Mutations in a minibinder against a DUF72 domain-containing protein

The starting design, a 63-residue minibinder, is modelled against a DUF72 domain-containing protein from a Verrucomicrobiae bacterium, with a strand at each end pairing with a target strand and a helix lying along a target helix. All structures and effects on binding here are a prediction model's presumably reasonable guesses, not measurements.

Target sequence: MSRGWRYAVEIRNRNWLHPEYFAMLRQHGVAHVYNHWTRMPPITEQLELLPARECPFIVGRWLLSPGRSLEWAREQFEPFHQLREIDPAAREAMTELIRGAIEEEPRRPAYLYVGNELEGNALHTIADILESVALA

Starting design: MTIIPVPENPDEVIGYIEIEDDDDYDDENLSELLKKLLKILKKLEKDDPKPEGYFDDSIFKIN

A model of the two together, with the target as the first chain:
């Protein structure tokens, strides 16, 4: 029996954000990964180009606040055991993607990948977001 | 470019498949790049390969 994987594609060059590319992903049931880091435009801009409702399911990845390097974040945030610096734009995007997945038809799962380098501790970021969404 | 196999069961191990980067990418070659991606997607659907790497990321799923 196959594993039953579905697939998402994370691009790292804004030039891929093109209607023909998005159409190909939709035709194959493949999700675009809304990603938060230096080389990509803000997730809010990615959502303008490809609204969440047009994806077969929602995938987001928050690696690093734009303008920072992984080396800098590791030096500043190690050992990654607590929140160090909040990224409000990242959190707004997480909330928007979650709401797009559960509040819009058809309802779709959302898979959110969060790096420790973003705010200092990914688990705490996730916990804060889940609490915030539950209270809304 | 990274392809992320996304399991329906959130308890499964999550990894990725790294695809040749975009060294040859430019806007003028979009049609050729799309053909290349299409071949990769069809191969993935046929072969259903195991992930090659693991994310350090924390992952959560919302239904």
């Amino acid at each position: 029996m196959s594993r039953g994987w579905r697939y998402a594609v994370e691009i790292r060059n804004r030039n891929w954000l093109h209607p023909e590319y998005f159409a190909m992903l939709r035709q194959h049931g493949v999700a675009h990964v809304y990603n938060h880091w230096t080389r990509m435009p803000p997730i809010t801009e990615q959502l303008e180009l490809l609204p969440a409702r047009e994806c077969p399911f929602i995938v987001g990845r928050w690696l690093l606040s734009p303008g920072r390097s992984l080396e800098w974040a590791r030096e500043q945030f190690e050992p990654f055991h607590q929140l160090r610096e909040i990224d409000p734009a990242a959190r707004e995007a997480m909330t928007e993607l979650i709401r797009g997945a559960i509040e819009e038809e058809p309802r779709r799962p959302a898979y959110l990948y969060v790096g420790n380098e973003l705010e200092g501790n990914a688990l705490h970021t996730i916990a804060d977001i889940l609490e915030s969404v539950a209270l809304a | 470019m990274t392809i992320i196999p996304v399991p329906e069961n959130p308890d499964e191990v999550i990894g990725y498949i790294e695809i040749e980067d975009d060294d040859d990418y430019d806007d003028e070659n979009l049609s050729e790049l799309l053909k290349k991606l299409l071949k990769i997607l069809k191969k993935l659907e046929k072969d259903d390969p195991k992930p090659e790497g693991y994310f350090d990321d924390s992952i959560f799923k919302i239904n």

Binder residues 1–6 run beside target Arg6–Glu10, and binder residues 58–62 beside target Ala110–Val114. Leucines of the binder helix cover target Trp16, Tyr21 and Met24. Each candidate is compared with the baseline, the best design so far. Mutated residues always belong to the binder, and the residues they touch to the target.

1. In p.Leu44Gly + p.Pro49Leu, the original leucine rests on target Tyr7, and the proline grazes Trp5 and Tyr7. By the model, the candidate is far more likely to bind, and it becomes the baseline. Gly44 nearly withdraws from Tyr7, while Leu49 lies against it and adds a backbone hydrogen bond. Leucine offers a backbone NH that proline lacks, and glycine may make room.

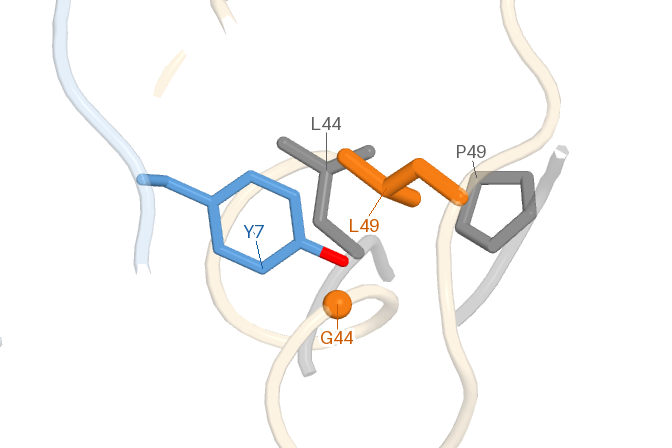
Mutations p.Pro49Leu + p.Leu44Gly by target Tyr7, with old side chains gray, new ones orange and target residues blue. Here and below, any dashes link polar atoms that lie close in one sampled model; the text follows the consensus of the predictions, so the two can differ.

2. p.Asp24Ser + p.Glu45Pro + p.Phe60Gln alters an aspartate skimming the target around Asn15, a glutamate hydrogen-bonded to His28, and a phenylalanine against Ile126 and Leu130. Predicted binding becomes far less likely, and the model cannot place the binder reliably. Proline may disrupt the helix, and polar glutamine seems ill suited to a hydrophobic patch.

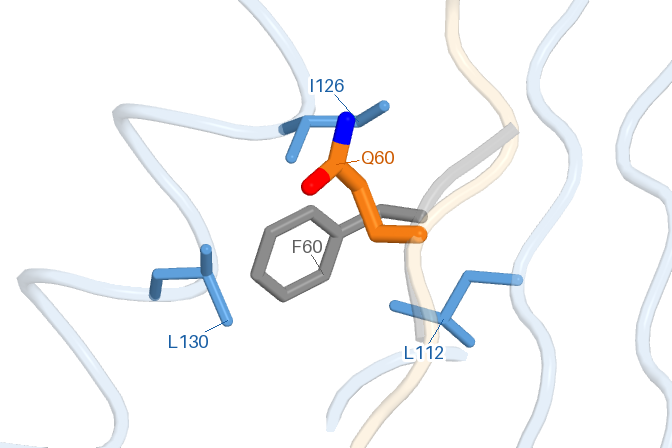
p.Phe60Gln with target Leu112, Ile126 and Leu130.

3. Before p.Tyr25Phe + p.Ile62Leu, the tyrosine touches target Asn15, Trp16 and His18, and the isoleucine meets Ile98 and pairs with the Ala110 backbone. The model finds this candidate less likely to bind. Phe25 loses His18, while Leu62 adds Leu130. Leucine's weaker preference for strands is a possible cause.

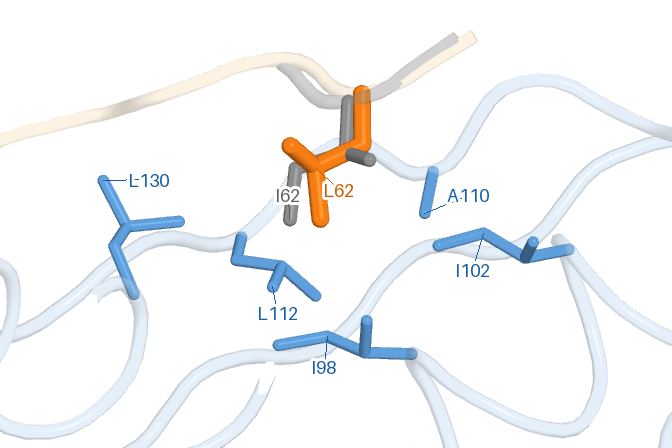
p.Ile62Leu near target Ile98, Ile102 and Leu130.

4. p.Pro5Glu + p.Gly44Leu replaces a proline lying on target Trp5 and Tyr7 and a glycine just reaching Tyr7. Binding is far less likely, by the model. Glu5 touches the same rings, and Leu44 returns to Tyr7. A charge beside these aromatics may be costly, or Leu44 may crowd binder Leu49.

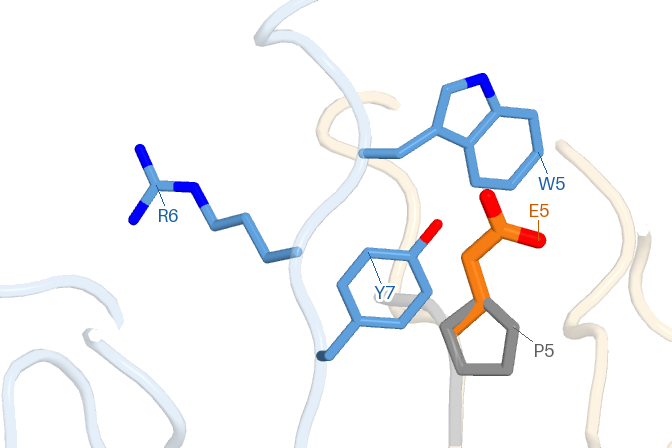
p.Pro5Glu beside target Trp5, Arg6 and Tyr7.

5. In p.Phe55Tyr + p.Phe60Met + p.Asn63Trp, Phe55 starts against target Arg61 and Tyr113, Phe60 against Ile126 and Leu130, and Asn63 with a backbone bond to Arg107. The model rates the result less likely to bind. Tyr55 loses Tyr113, though Met60 adds Ile98, Leu112 and Ile129, and Trp63 adds Pro109. The broader contact leaves the decline unexplained.

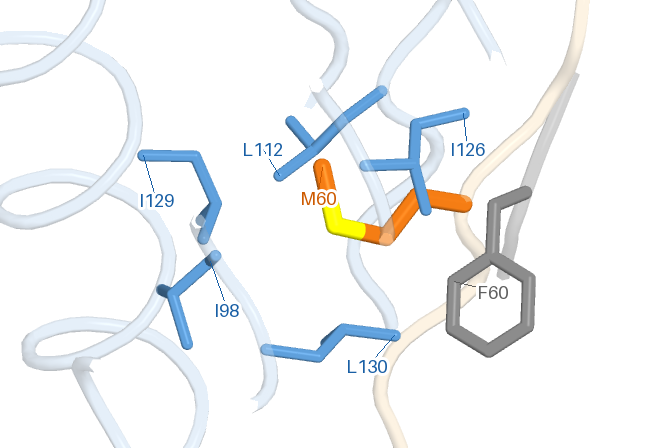
p.Phe60Met among target Ile98, Leu112, Ile126, Ile129 and Leu130.

6. p.Pro5Leu + p.Val6Ile changes the proline on target Trp5 and Tyr7 and a valine that touches Phe57 and Tyr111 and pairs with the Arg6 backbone. The candidate is more likely to bind, by the model, and becomes the baseline. Both positions keep their partners, Ile6 also leans on Arg6, and binder Pro7 and Pro51 now meet target Trp5. Larger hydrophobic side chains probably fill this strand edge better.

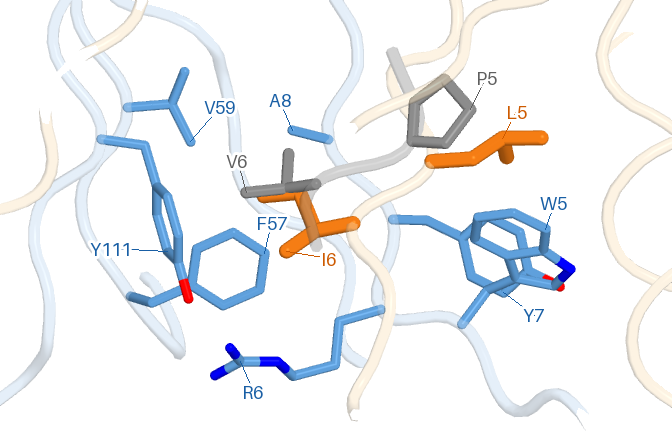
p.Val6Ile + p.Pro5Leu with target Trp5, Tyr7, Phe57 and Tyr111.

7. For p.Glu18Leu + p.Asp23Ile + p.Leu49Tyr, the glutamate has no lasting target contact, the aspartate's backbone bonds to Asn13, and the leucine covers Tyr7. The model makes binding far less likely. Leu18 stays uninvolved, Ile23 shifts to Trp16, and Tyr49 only brushes Trp5. Uncovering Tyr7 may contribute, as may binder Leu30 leaving target Trp16 and His18.

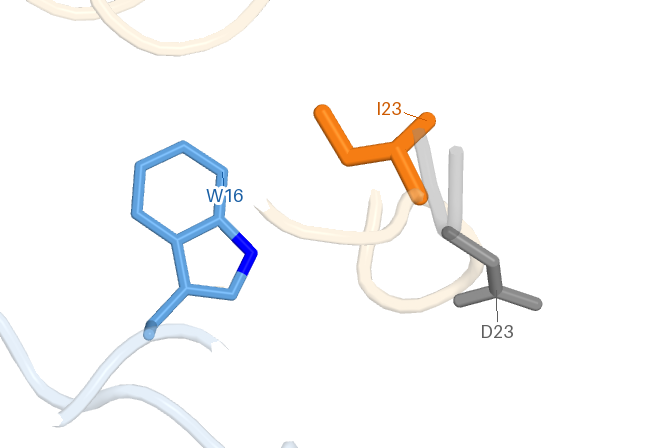
p.Asp23Ile by target Trp16, with the old binder laid onto the new pose.

8. p.Ile6Lys + p.Leu33Met + p.Leu37Ala replaces residues that touch, respectively, target Arg6, Phe57 and Tyr111; Trp16; and Val9 and Met24. This candidate is far less likely to bind, by the model, which finds no dependable arrangement. Lysine would bring positive charge to a largely hydrophobic site beside Arg6, and alanine could leave a gap under the helix.

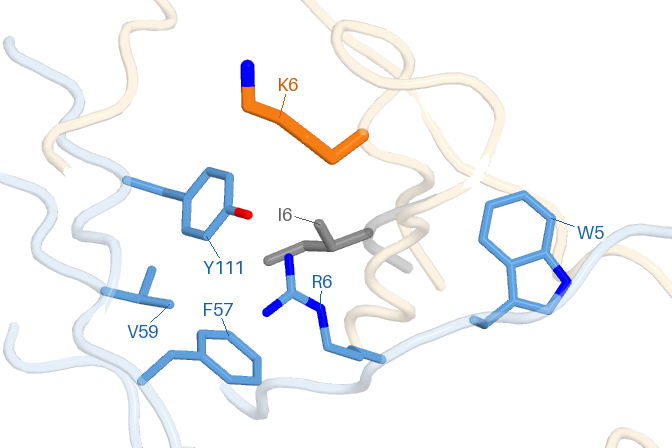
p.Ile6Lys near target Arg6, Phe57 and Tyr111, with the variant laid onto the earlier design's pose.

9. With p.Asn29Ser + p.Phe60Leu, the outgoing asparagine grazes target Trp16, and the phenylalanine sits on Leu112, Ile126 and Leu130. The modelled likelihood of binding is about unchanged, and the baseline stays. Both replacements keep these contacts, suggesting that position 60 does not need an aromatic ring.

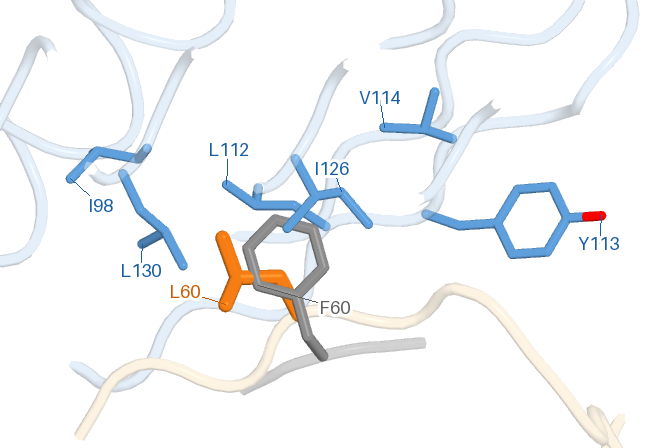
p.Phe60Leu with target Leu112, Ile126 and Leu130.

10. p.Leu5Gln + p.Ile6Val exchanges the leucine on target Trp5 and Tyr7 and the isoleucine on Arg6, Phe57 and Tyr111. By the model, binding is less likely. Val6 retains its partners, but Gln5 loses Trp5, consistent with a polar side chain covering the rings poorly. Valine's smaller size may also matter.

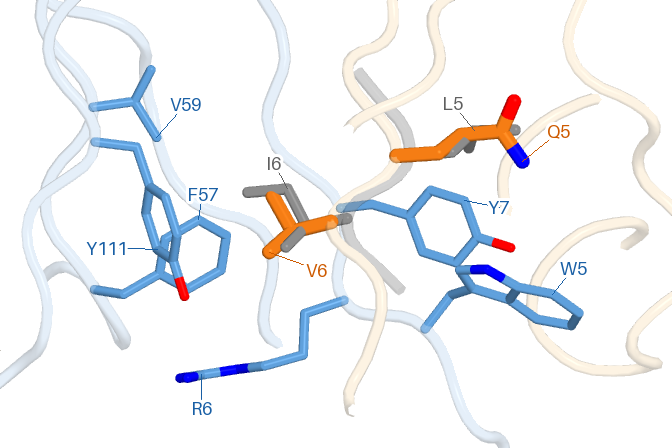
p.Ile6Val + p.Leu5Gln with target Trp5, Tyr7, Phe57 and Tyr111.

11. p.Ile6Ser + p.Glu12Pro alters that same isoleucine and a loop glutamate without a stable target partner. The model judges the candidate far less likely to bind and gives it no trustworthy position. Small, polar serine probably leaves target Phe57 and Tyr111 uncovered, although proline could also distort the loop.

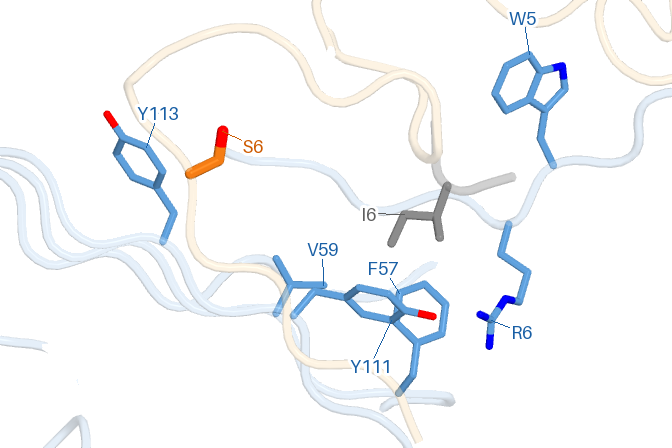
p.Ile6Ser near target Phe57, Val59 and Tyr111, with the variant laid onto the earlier design's pose.

12. In p.Asn29Asp + p.Pro51Ala, the asparagine skims target Trp16 and the proline rests on Trp5. The candidate is about as likely to bind, by the model, and is not adopted. Neither new residue holds a target contact, so the original contacts appear dispensable.

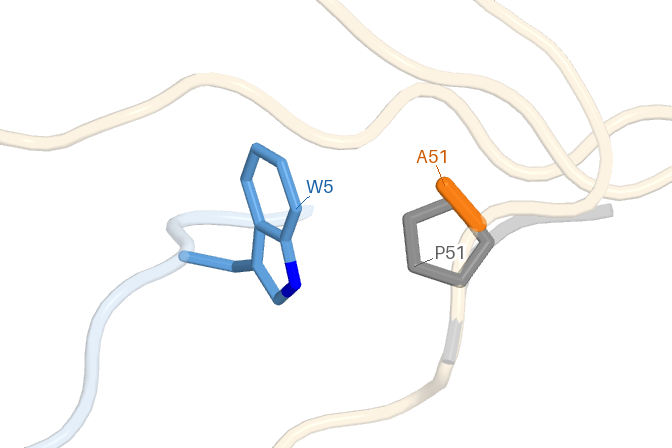
p.Pro51Ala by target Trp5.

13. Before p.Glu8Trp + p.Glu12Ile + p.Ile62Trp, Glu8 brushes target Gly4, Glu12 has no regular partner, and Ile62 touches Ile98 and Ile102. Predicted binding is far less likely. Trp8 meets Gly4 and Arg6 and bonds to the Arg3 backbone, Ile12 stays free, and Trp62 adds Leu130. The bulky rings may disturb the fit, since binder Ile6 loses side-chain contact with target Arg6 and binder Leu41 leaves His28.

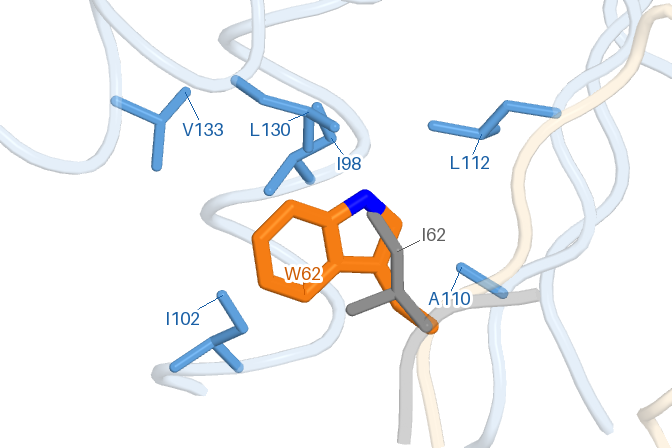
p.Ile62Trp near target Ile98, Ile102, Leu130 and Val133.

14. p.Glu45Asp + p.Ser58Ala + p.Ile59Val changes a glutamate now just reaching target His28, and a serine and isoleucine both against Tyr113. The model finds the candidate more likely to bind, making it the baseline. Asp45 hydrogen-bonds to His28, Ala58 pairs with the Val114 backbone, and Val59 keeps Tyr113. The smaller side chains may seat the binder more closely, though their separate effects are unknown.

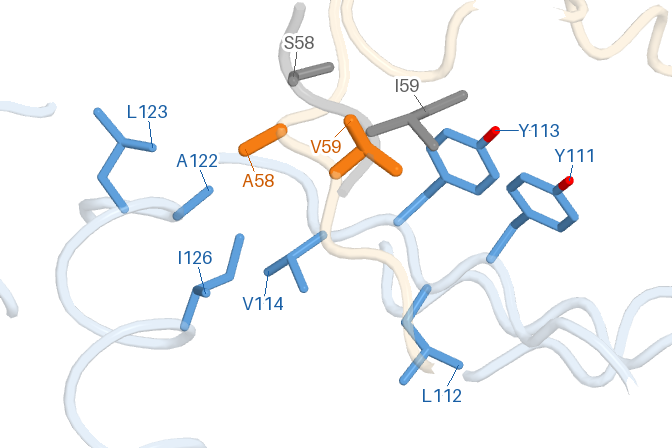
p.Ser58Ala + p.Ile59Val beside target Tyr111, Tyr113 and Val114.

15. In p.Tyr25Phe + p.Phe60Ile, the tyrosine touches target Asn15 and Trp16, and the phenylalanine spans Ile98, Leu112, Ile126 and Leu130. The modelled chance of binding hardly moves, so the baseline stands. Phe25 trades Asn15 for His18 and Tyr21, while Ile60 retains Ile126 and Leu130. Tolerance of Phe25 here hints that Leu62 was the liability in candidate 3.

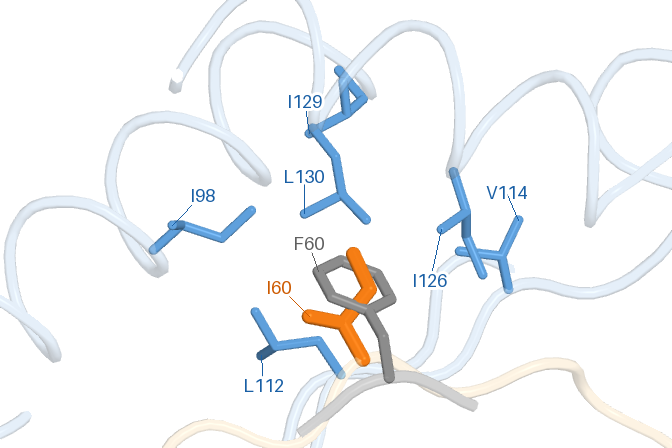
p.Phe60Ile among target Ile98, Leu112, Ile126 and Leu130.

16. p.Leu5Ile + p.Leu33Met replaces leucines lying on target Trp5 and Tyr7 and on Trp16, respectively. Binding becomes far less likely, by the model. Met33 adds Val9 and Met24, but Ile5 only grazes Arg6 and Tyr7, and binder Pro7 leaves target Trp5. Branching close to the backbone may keep isoleucine off the rings, so shape seems to matter alongside hydrophobicity.

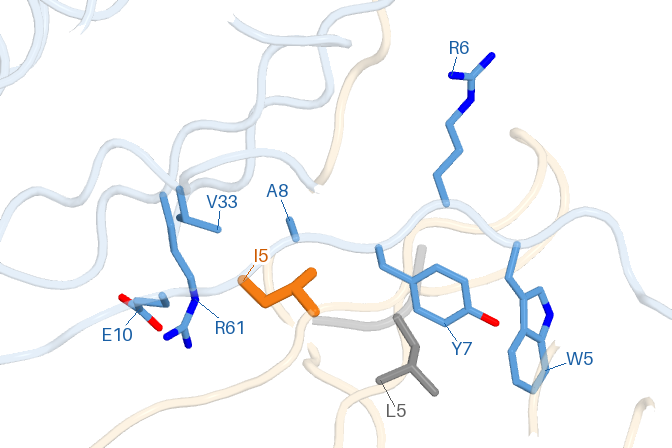
p.Leu5Ile beside target Trp5, Arg6 and Tyr7.

17. For p.Ile4Leu + p.Phe55Leu, the isoleucine touches target Ala8 and pairs with its backbone, and the phenylalanine lies on Arg61. The model considers the candidate less likely to bind. Leu4 preserves the Ala8 contacts, whereas Leu55 scarcely reaches Arg61. Losing an aromatic face against the arginine may be the cost, though leucine is also a poorer strand former than isoleucine.

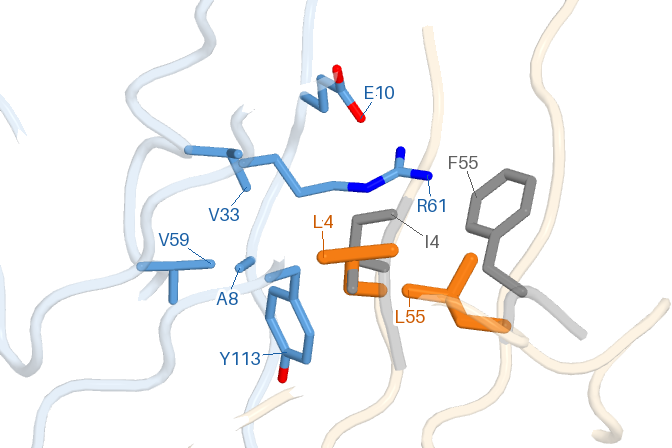
p.Ile4Leu + p.Phe55Leu with target Ala8, Arg61 and Tyr113.

18. In p.Leu41Tyr + p.Leu49Gly + p.Ala58Gly, Leu41 initially touches target Met24, His28 and Val30, Leu49 covers Tyr7, and Ala58 pairs with Val114. By the model, the result is far less likely to bind. Tyr41 turns to Tyr7, Gly49 keeps only a backbone bond to Trp5, and Gly58 loses its pairing. Tyrosine may be too large for the leucine's site, while the glycines remove surface and add flexibility.

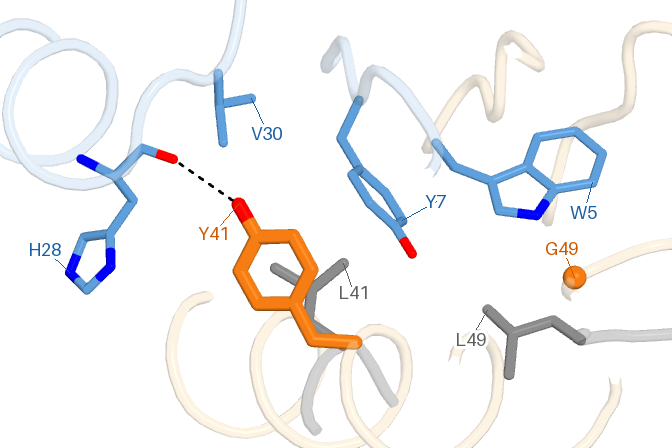
p.Leu41Tyr + p.Leu49Gly with target Trp5, Tyr7, His28 and Val30, with the old binder laid onto the new pose.

The best design is candidate 14, which carries p.Pro5Leu + p.Val6Ile + p.Leu44Gly + p.Glu45Asp + p.Pro49Leu + p.Ser58Ala + p.Ile59Val. The model places it confidently and finds it far more likely to bind than the starting design.

Final design: MTIILIPENPDEVIGYIEIEDDDDYDDENLSELLKKLLKILKKGDKDDLKPEGYFDDAVFKIN

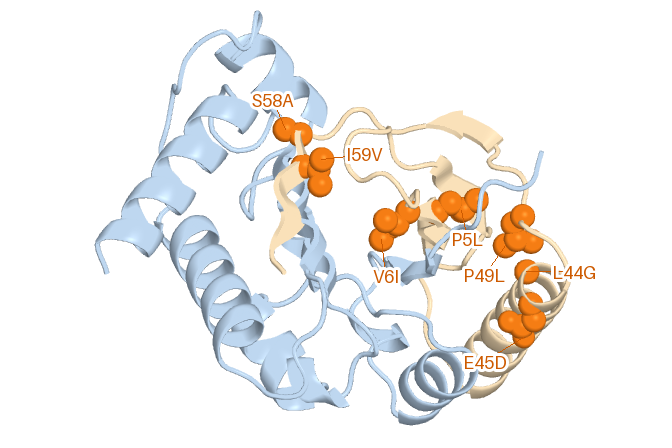
The whole final complex, with the target pale blue, the binder pale orange and side chains that differ from the start as orange spheres.

The predictions favor a binder that pairs with both target strands and covers the hydrophobic surfaces beside them. At target Trp5 and Tyr7, they favor binder Leu5 and Leu49, together with Gly44. Binder position 6 suits isoleucine, against target Arg6, Val59 and Tyr111. Position 60 accepts phenylalanine, leucine or isoleucine against target Ile126 and Leu130, and position 62 does best with isoleucine by Ile98 and Ile102, alongside compact Ala58 and Val59. The preferred helix keeps its leucines over target Trp16, Tyr21 and Met24, with Asp45 bonded to His28, while binder Phe55 lies on target Arg61.

Because mutations always come in groups, individual blame is uncertain. Still, the predictions argue against polar or charged residues at binder positions 5, 6 and 60, isoleucine at 5, proline at 45, large aromatics at 41, 49 and 62, and small replacements for Leu37 or Leu49.